# Reading a Nanobody Interface, One Mutant at a Time

The target is the catalytic subunit of a bacterial molybdopterin synthase, an enzyme that helps build the molybdenum cofactor. The binder is a nanobody, numbered sequentially along the chain shown.

Target sequence: MKVRLVRGPIDVAEMRARALSPNDGAVSVFEGAVRAEGDPDPIVALEYSAYEEMAIREMEKIREEALGRFAASDVLLVHRLGRLEVGEVSVAVVVAAPHRDAAFAACRFAIDELKAKAPIWKKEIRRGGGGAWVEPVEGA
Starting binder sequence: QVQLQESGGGLVQAGGSLRLSCAASGNISIIIVTGWYRQAPGKEREFVAAIVSNGGTFYADSVKGRFTISRDNAKNTVYLQMNSLKPEDTAVYYCASNFGEYWGQGTQVTVSS

Backbone model:
Amino acid sequence: MKVRLVRGPIDVAEMRARALSPNDGAVSVFEGAVRAEGDPDPIVALEYSAYEEMAIREMEKIREEALGRFAASDVLLVHRLGRLEVGEVSVAVVVAAPHRDAAFAACRFAIDELKAKAPIWKKEIRRGGGGAWVEPVEGA
Amino acid sequence: QVQLQESGGGLVQAGGSLRLSCAASGNISIIIVTGWYRQAPGKEREFVAAIVSNGGTFYADSVKGRFTISRDNAKNTVYLQMNSLKPEDTAVYYCASNFGEYWGQGTQVTVSS
């Protein structure tokens, strides 16, 4: 599958290997990772939830638009759901292309659109316990 | 803590309509999304529709075009208008908030052929 929601670790190396073909001279990879944020009560984990059918449909639309707009050979999008600790990868975008300009442009486009449009929410979990859902992009 | 109470279920003939209500009480400020799910006998619970606090809506393919989700903020109530009902829509319908952190007790919808 070229777009996926997963509940275990994202295998970015496997995505990269699947994306490359003999005609590709470039691969661009974006990984979004959970970071410790906040002071004095920092984030220790994030929990991601989604309406999965709608998230997959939106991610596929983003993939098709990236392929149609840029000279990229393949675009892979994977988002992890569930609880992630600081340092774990929550999202990966891999773009293969004949040339680097398309690889960079399509990768940037895909991650920006995913964050703006995909119906995926995060809950910030802090050292003191409890959690709060973060409002994502308006108008999804 | 949030409490959710469904109402509006019942028996209806195929082709008919029902409106389900999900009234929220308690600490409602923490609700970012409210959804409807359903479970038919012998089947897994499935997503039906959801409405986000900012007004965005989502629908399962099986109900798109037939069901409409809406919200009345003054009453803290989410509605599911179900039109063109089919026997396949027969299930217990559950209201849930924040991806299942809070659930109602469910309301039975039965669509006779």

Everything here, structures and outcomes alike, is computed; nothing has been measured in a laboratory.

## The target site and the starting contacts

The target's site mixes greasy and charged surface. Y51, M54, W121 and W133 offer broad nonpolar or aromatic faces. Around them sit positive R57, K61, K117 and K123, and negative E58 and E135.

In the starting binder, F99 in CDR3 lies against S49, A50, Y51, W121 and W133. Nearby, E101 forms a salt bridge with K123 and a hydrogen bond with W133. From CDR2, F58 covers M54, P119, W121 and A140, while S53 hydrogen-bonds to E135. I32 in CDR1 rests on W121, W133 and E135. This binder is the first "current lead".

## The aromatic core: binder positions 32, 58 and 99

If I32M+F58Y+N98A goes into the binder, is the complex with the target more or less stable?

Result: Much less stable, by prediction. I32 touches W121, W133 and E135, F58 fills the patch around M54 and W121, and N98 sits on W133. The mutant has no reliable modelled placement, so its new contacts can't be read. One possible reason is that N98A shortens a side chain that covers W133. The lead stays.

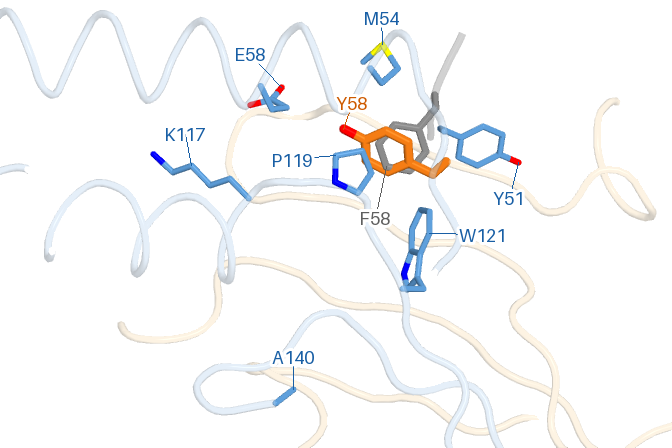
Close-up of F58Y near target residues M54, P119 and W121, with the old side chain gray, the new one orange and the target blue. Only one of the repeated predictions is pictured each time, with dashes for its possible hydrogen bonds; a bond that most other predictions lack is treated as absent in the text.

Is the F58P+F99Y+E101D mutant a stronger or a weaker candidate for binding the target?

Result: Much weaker, the model predicts. The swaps alter both large CDR3 contacts, F99 on the aromatic patch and E101 at K123, as well as F58. Again the pose can't be trusted. Proline lacks phenylalanine's aromatic ring, which may cost cover over M54 and W121. The lead is unchanged.

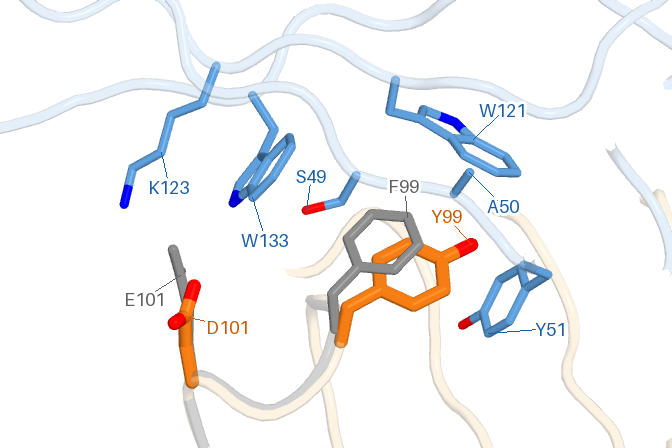
Close-up of F99Y and E101D, laid onto the earlier design's pose, near target residues Y51, W121, K123 and W133.

Could you say whether V52A+F58L+F99P is a favourable change for binding the target?

Result: No, it is predicted to be strongly unfavourable. V52 rests on W121, and F58 and F99 supply the two main aromatic contacts. All three side chains are replaced by smaller or non-aromatic ones, a likely loss of nonpolar cover, though no dependable pose shows it. The lead stays.

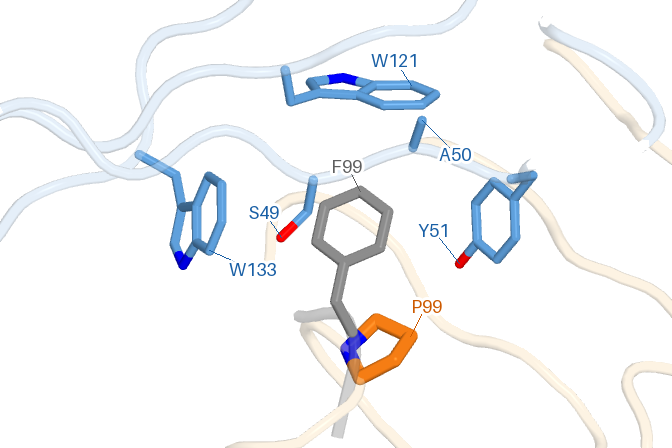
Close-up of F99P, laid onto the earlier design's pose, near target residues Y51, W121 and W133.

Now larger side chains: does I32W+A50Y+F58W make the complex more or less stable?

Result: Much less stable, according to the prediction. I32 and F58 both touch W121, while small A50 sits against Y51. Three bulky aromatics may be too much for the space, but without a confident placement that remains a guess. None is carried forward.

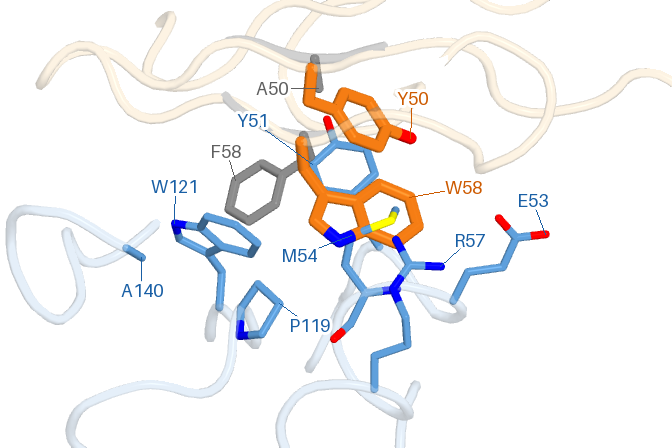
Close-up of F58W and A50Y, laid onto the earlier design's pose, near target residues Y51, M54, P119 and W121.

## The CDR2 edge: from A116 and K117 to E135

Is V52S+G56R+F58W a stronger or a weaker candidate than the current lead?

Result: Stronger, by prediction, and a plain improvement. S52 gives up most of V52's contact with W121. G56 makes no steady contact, but R56 hydrogen-bonds to the backbone of A116 and K117. W58 keeps M54, P119 and W121, losing A140. Arginine's long polar side chain offers bonding that glycine cannot, a plausible part of the gain. All three swaps join the lead.

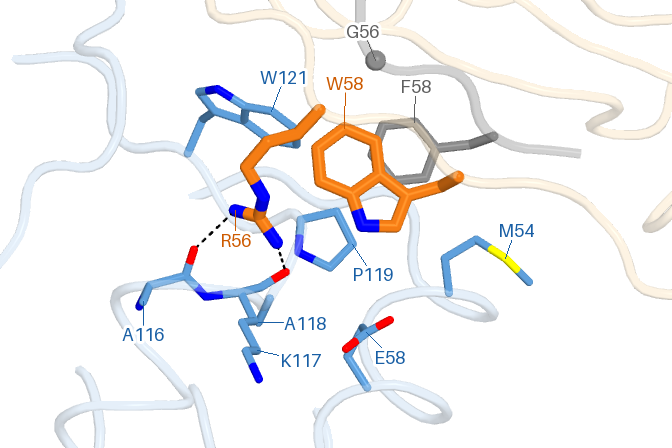
Close-up of F58W and G56R near target residues M54, A116, K117, P119 and W121.

Is I32V+G35A+N54R a favourable change for binding the target?

Result: Yes, and the predicted gain is large. V32 keeps W121, W133 and E135 but drops V134. A35 now rests on Y51, which G35 only grazed. N54's hydrogen bond to E135 gives way to R54 lying against that residue. Arginine's positive charge probably suits negative E135, though the swaps' shares can't be separated. All three are carried forward.

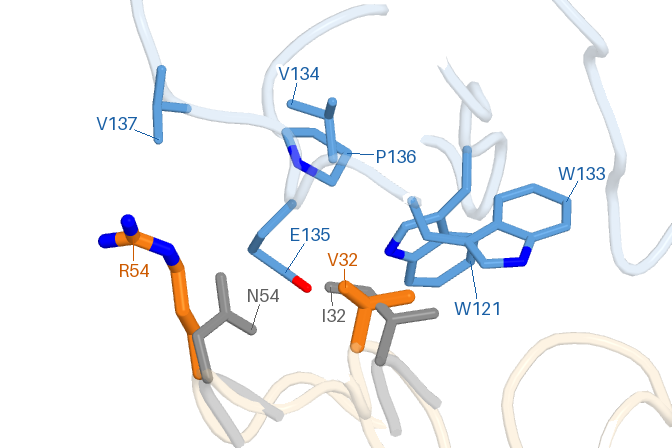
Close-up of I32V and N54R near target residues W121, W133, V134 and E135.

With S52D+S53Y, is the complex more or less stable?

Result: Much less stable, the model suggests. D52 now rests on W121, and Y53 keeps S53's hydrogen bond to E135 while adding surface contact. Yet V32 loses W121 and R54 loses E135. An acid at position 52, close to negative E135, may be unwelcome. The lead stays.

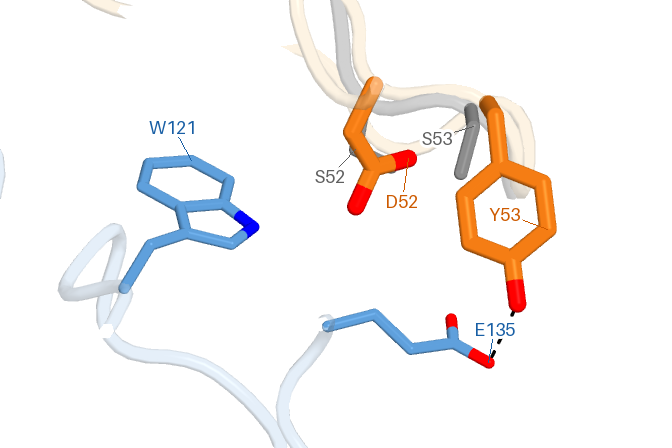
Close-up of S53Y and S52D near target residues W121 and E135.

Is the S52T+R56Y mutant a stronger or a weaker candidate?

Result: Much weaker, by prediction. T52 gains contact with W121, but Y56 has no steady contact where R56 hydrogen-bonds to the backbone of A116. The binder's D61 also ends up near E53, a like charge. Losing arginine's polar reach is a likely cost. Neither swap is kept.

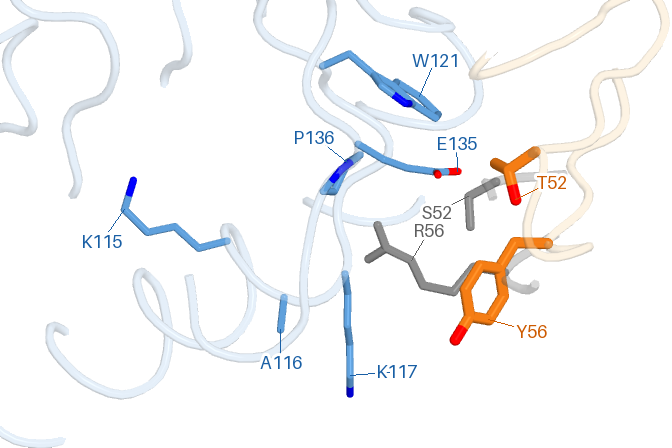
Close-up of R56Y and S52T near target residues A116, K117, W121 and E135.

Is A35G+R56K+F99P favourable for binding the target?

Result: No, strongly unfavourable in the prediction. G35 only brushes Y51, K56 loses the hydrogen bond to A116, and P99 keeps S49 and W121 but loses A50, Y51 and W133. New contacts appear, including a hydrogen bond from S52 to E135, without rescuing the mutant. The shrunken nonpolar cover is a probable factor. The lead is unchanged.

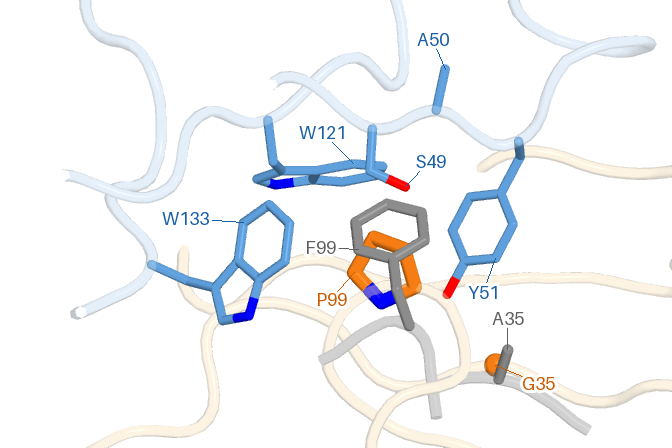
Close-up of F99P and A35G near target residues A50, Y51, W121 and W133.

Does S53R+Y59D make the complex more or less stable?

Result: More stable, by a plain predicted margin. R53 loses S53's hydrogen bond and only skims E135. D59's backbone hydrogen-bonds to R57, where Y59 made slight contact with M54 and R57. S52 now rests on W121, and W58 reaches E58. Placing a negative residue beside positive R57 may help. Both swaps join the lead.

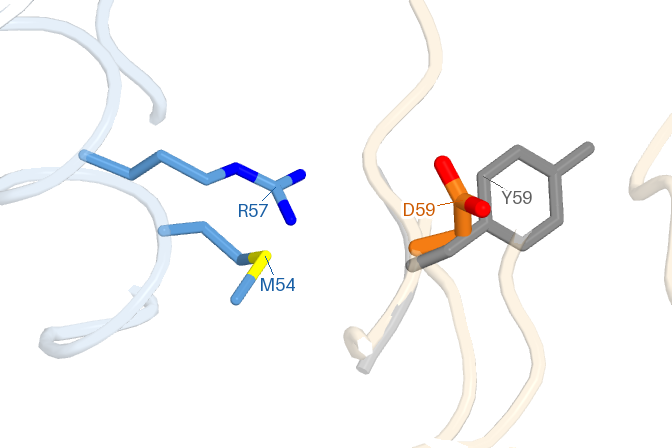
Close-up of Y59D near target residues M54 and R57.

## CDR3 at the aromatic patch: binder position 99

Is V32W+S52Y+F99L a stronger or a weaker candidate?

Result: Much weaker, the model predicts. In the lead, V32 touches W121 and W133, S52 touches W121, and F99 spans all five of its patch residues. The mutant's placement is too uncertain to compare. Leucine's lack of an aromatic ring may matter, as may the two bulky additions. The lead stays.

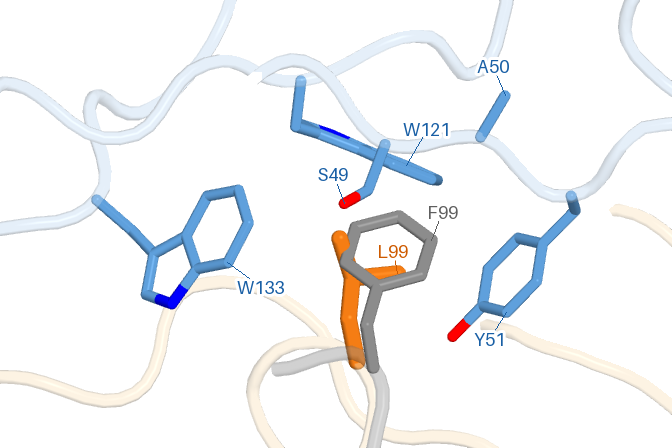
Close-up of F99L near target residues Y51, W121 and W133.

Is W58F+D59Y+F99V favourable for binding the target?

Result: No, it is predicted to be strongly unfavourable. F58 keeps M54 and P119 but loses E58, W121 and the hydrogen bond to K117's backbone. Y59 loses its backbone bond to R57, and V99 loses W133. Smaller side chains at 58 and 99 plausibly leave aromatic surface uncovered. None is adopted.

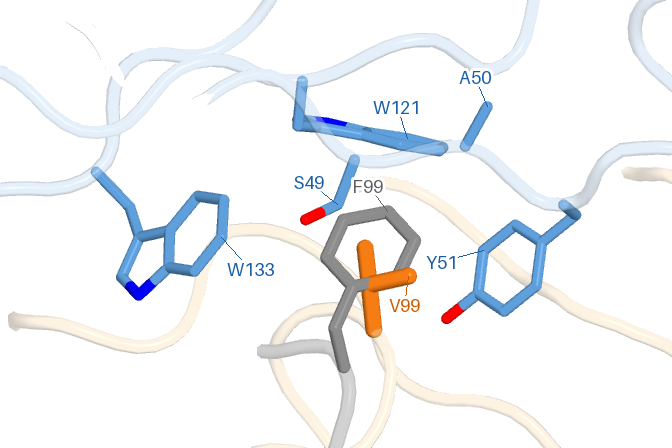
Close-up of F99V near target residues Y51, W121 and W133.

With S52E+R53L+F99M, is the complex more or less stable?

Result: Much less stable, by prediction. M99 touches the same five residues as F99, so a contact list at that position does not explain the drop. L53 gains contact with E135, but E52 only grazes W121, and V32 loses W121. Another acid near E135 is one possible problem. The lead stays.

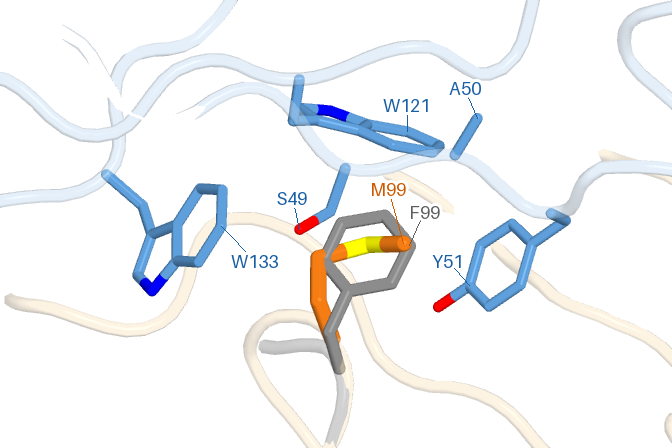
Close-up of F99M near target residues Y51, W121 and W133.

Is the V33I+R54W+F99Y mutant a stronger or a weaker candidate?

Result: Much weaker, it is predicted. V33 rests on Y51 and W121, while R54 lies on E135 and hydrogen-bonds to P136's backbone. No firm pose shows what replaces these contacts. Tryptophan lacks arginine's positive charge, a likely loss beside E135. The lead is unchanged.

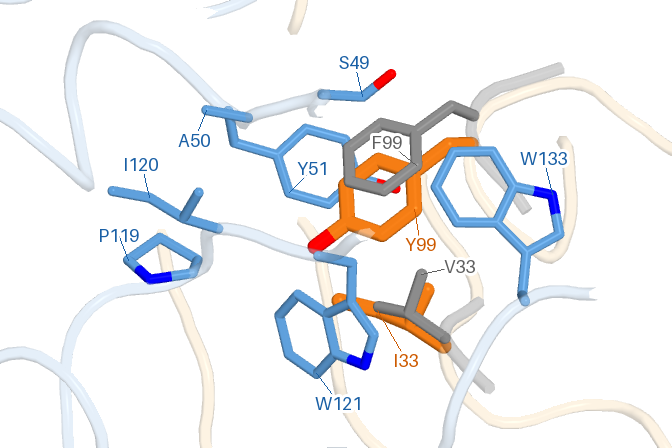
Close-up of F99Y and V33I near target residues Y51, W121 and W133.

## CDR2 and CDR1 together: binder positions 32, 52, 54, 56 and 58

Is R54N+R56G+W58F favourable for binding the target?

Result: No, strongly unfavourable in the prediction. N54 barely meets E135, G56 loses the bond to A116's backbone, and F58 gives up E58, W121 and the bond to K117's backbone. The loss of polar and charged side chains probably contributes, but the swaps come together. None is kept.

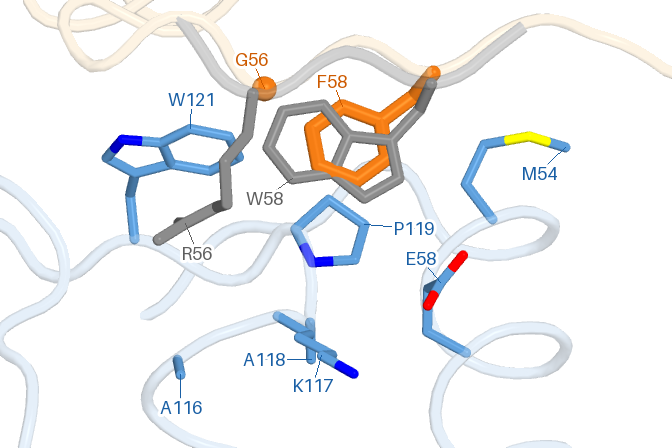
Close-up of W58F and R56G near target residues M54, A116, K117, P119 and W121.

Does V32L+S52D+R54V make the complex more or less stable?

Result: Less stable, by a plain predicted margin. L32 trades W121 for V134 and E135, D52 only touches W121 lightly, and V54 loses all steady contact. R53 gains a salt bridge with E135, which does not offset the rest. Valine cannot replace arginine's charge, a likely part of the loss. The lead stays.

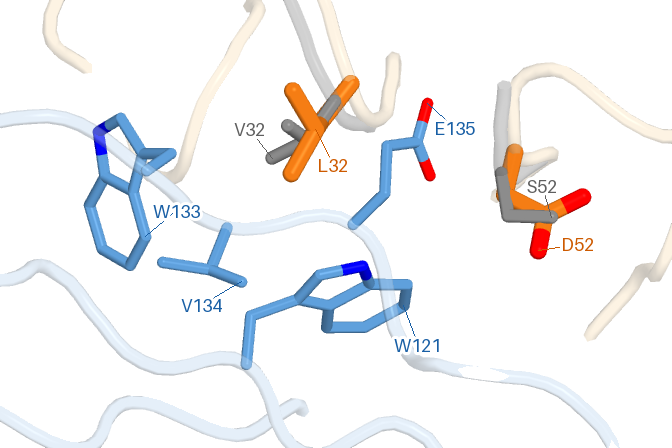
Close-up of V32L and S52D near target residues W121, W133, V134 and E135.

## The whole complex

The last lead is the best design overall, predicted to be far better than the start. It carries I32V, G35A, V52S, S53R, N54R, G56R, F58W and Y59D.

Final binder sequence: QVQLQESGGGLVQAGGSLRLSCAASGNISIIVVTAWYRQAPGKEREFVAAISRRGRTWDADSVKGRFTISRDNAKNTVYLQMNSLKPEDTAVYYCASNFGEYWGQGTQVTVSS

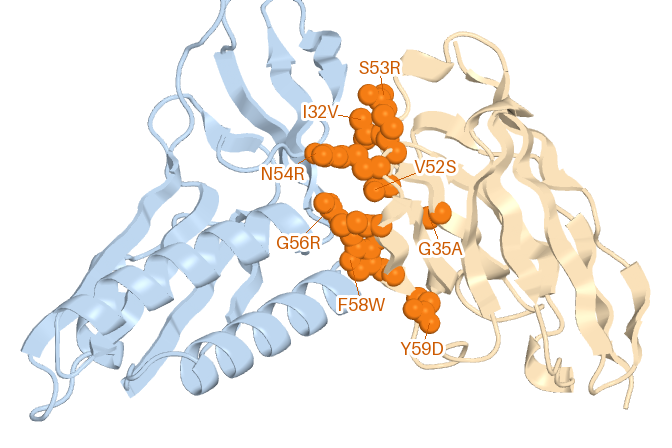
The whole final complex, with the target pale blue, the binder pale orange and the side chains that differ from the start shown as orange spheres.

## What this target wants from a binder

The predictions favor an aromatic anchor at F99, set against Y51, W121 and W133. Tyrosine, proline, leucine, valine and methionine all appear there in losing mutants, though never alone. They also favor W58 over M54, P119 and W121, but company matters: F58W loses alongside I32W+A50Y and wins alongside V52S+G56R.

Around that core, small side chains do well: V32 against the two tryptophans, A35 and A50 against Y51, and S52 by W121. Larger or acidic replacements at 52 fare poorly in every mutant that has them.

At the edges, the predictions favor arginine at 54, facing E135, and at 56, bonding to A116's backbone. They also favor D59 beside R57. R53 arrives with a gain, but its own contact is slight, so its value is unclear. E101, paired with K123, is worth keeping; its one swap, to aspartate, comes in a losing mixture.

What to avoid, then, is thinning the aromatic cover, crowding the small positions, adding acids near E135 or removing the arginines at 54 and 56. Since every mutant combines swaps, these are patterns to test one at a time, not proven rules.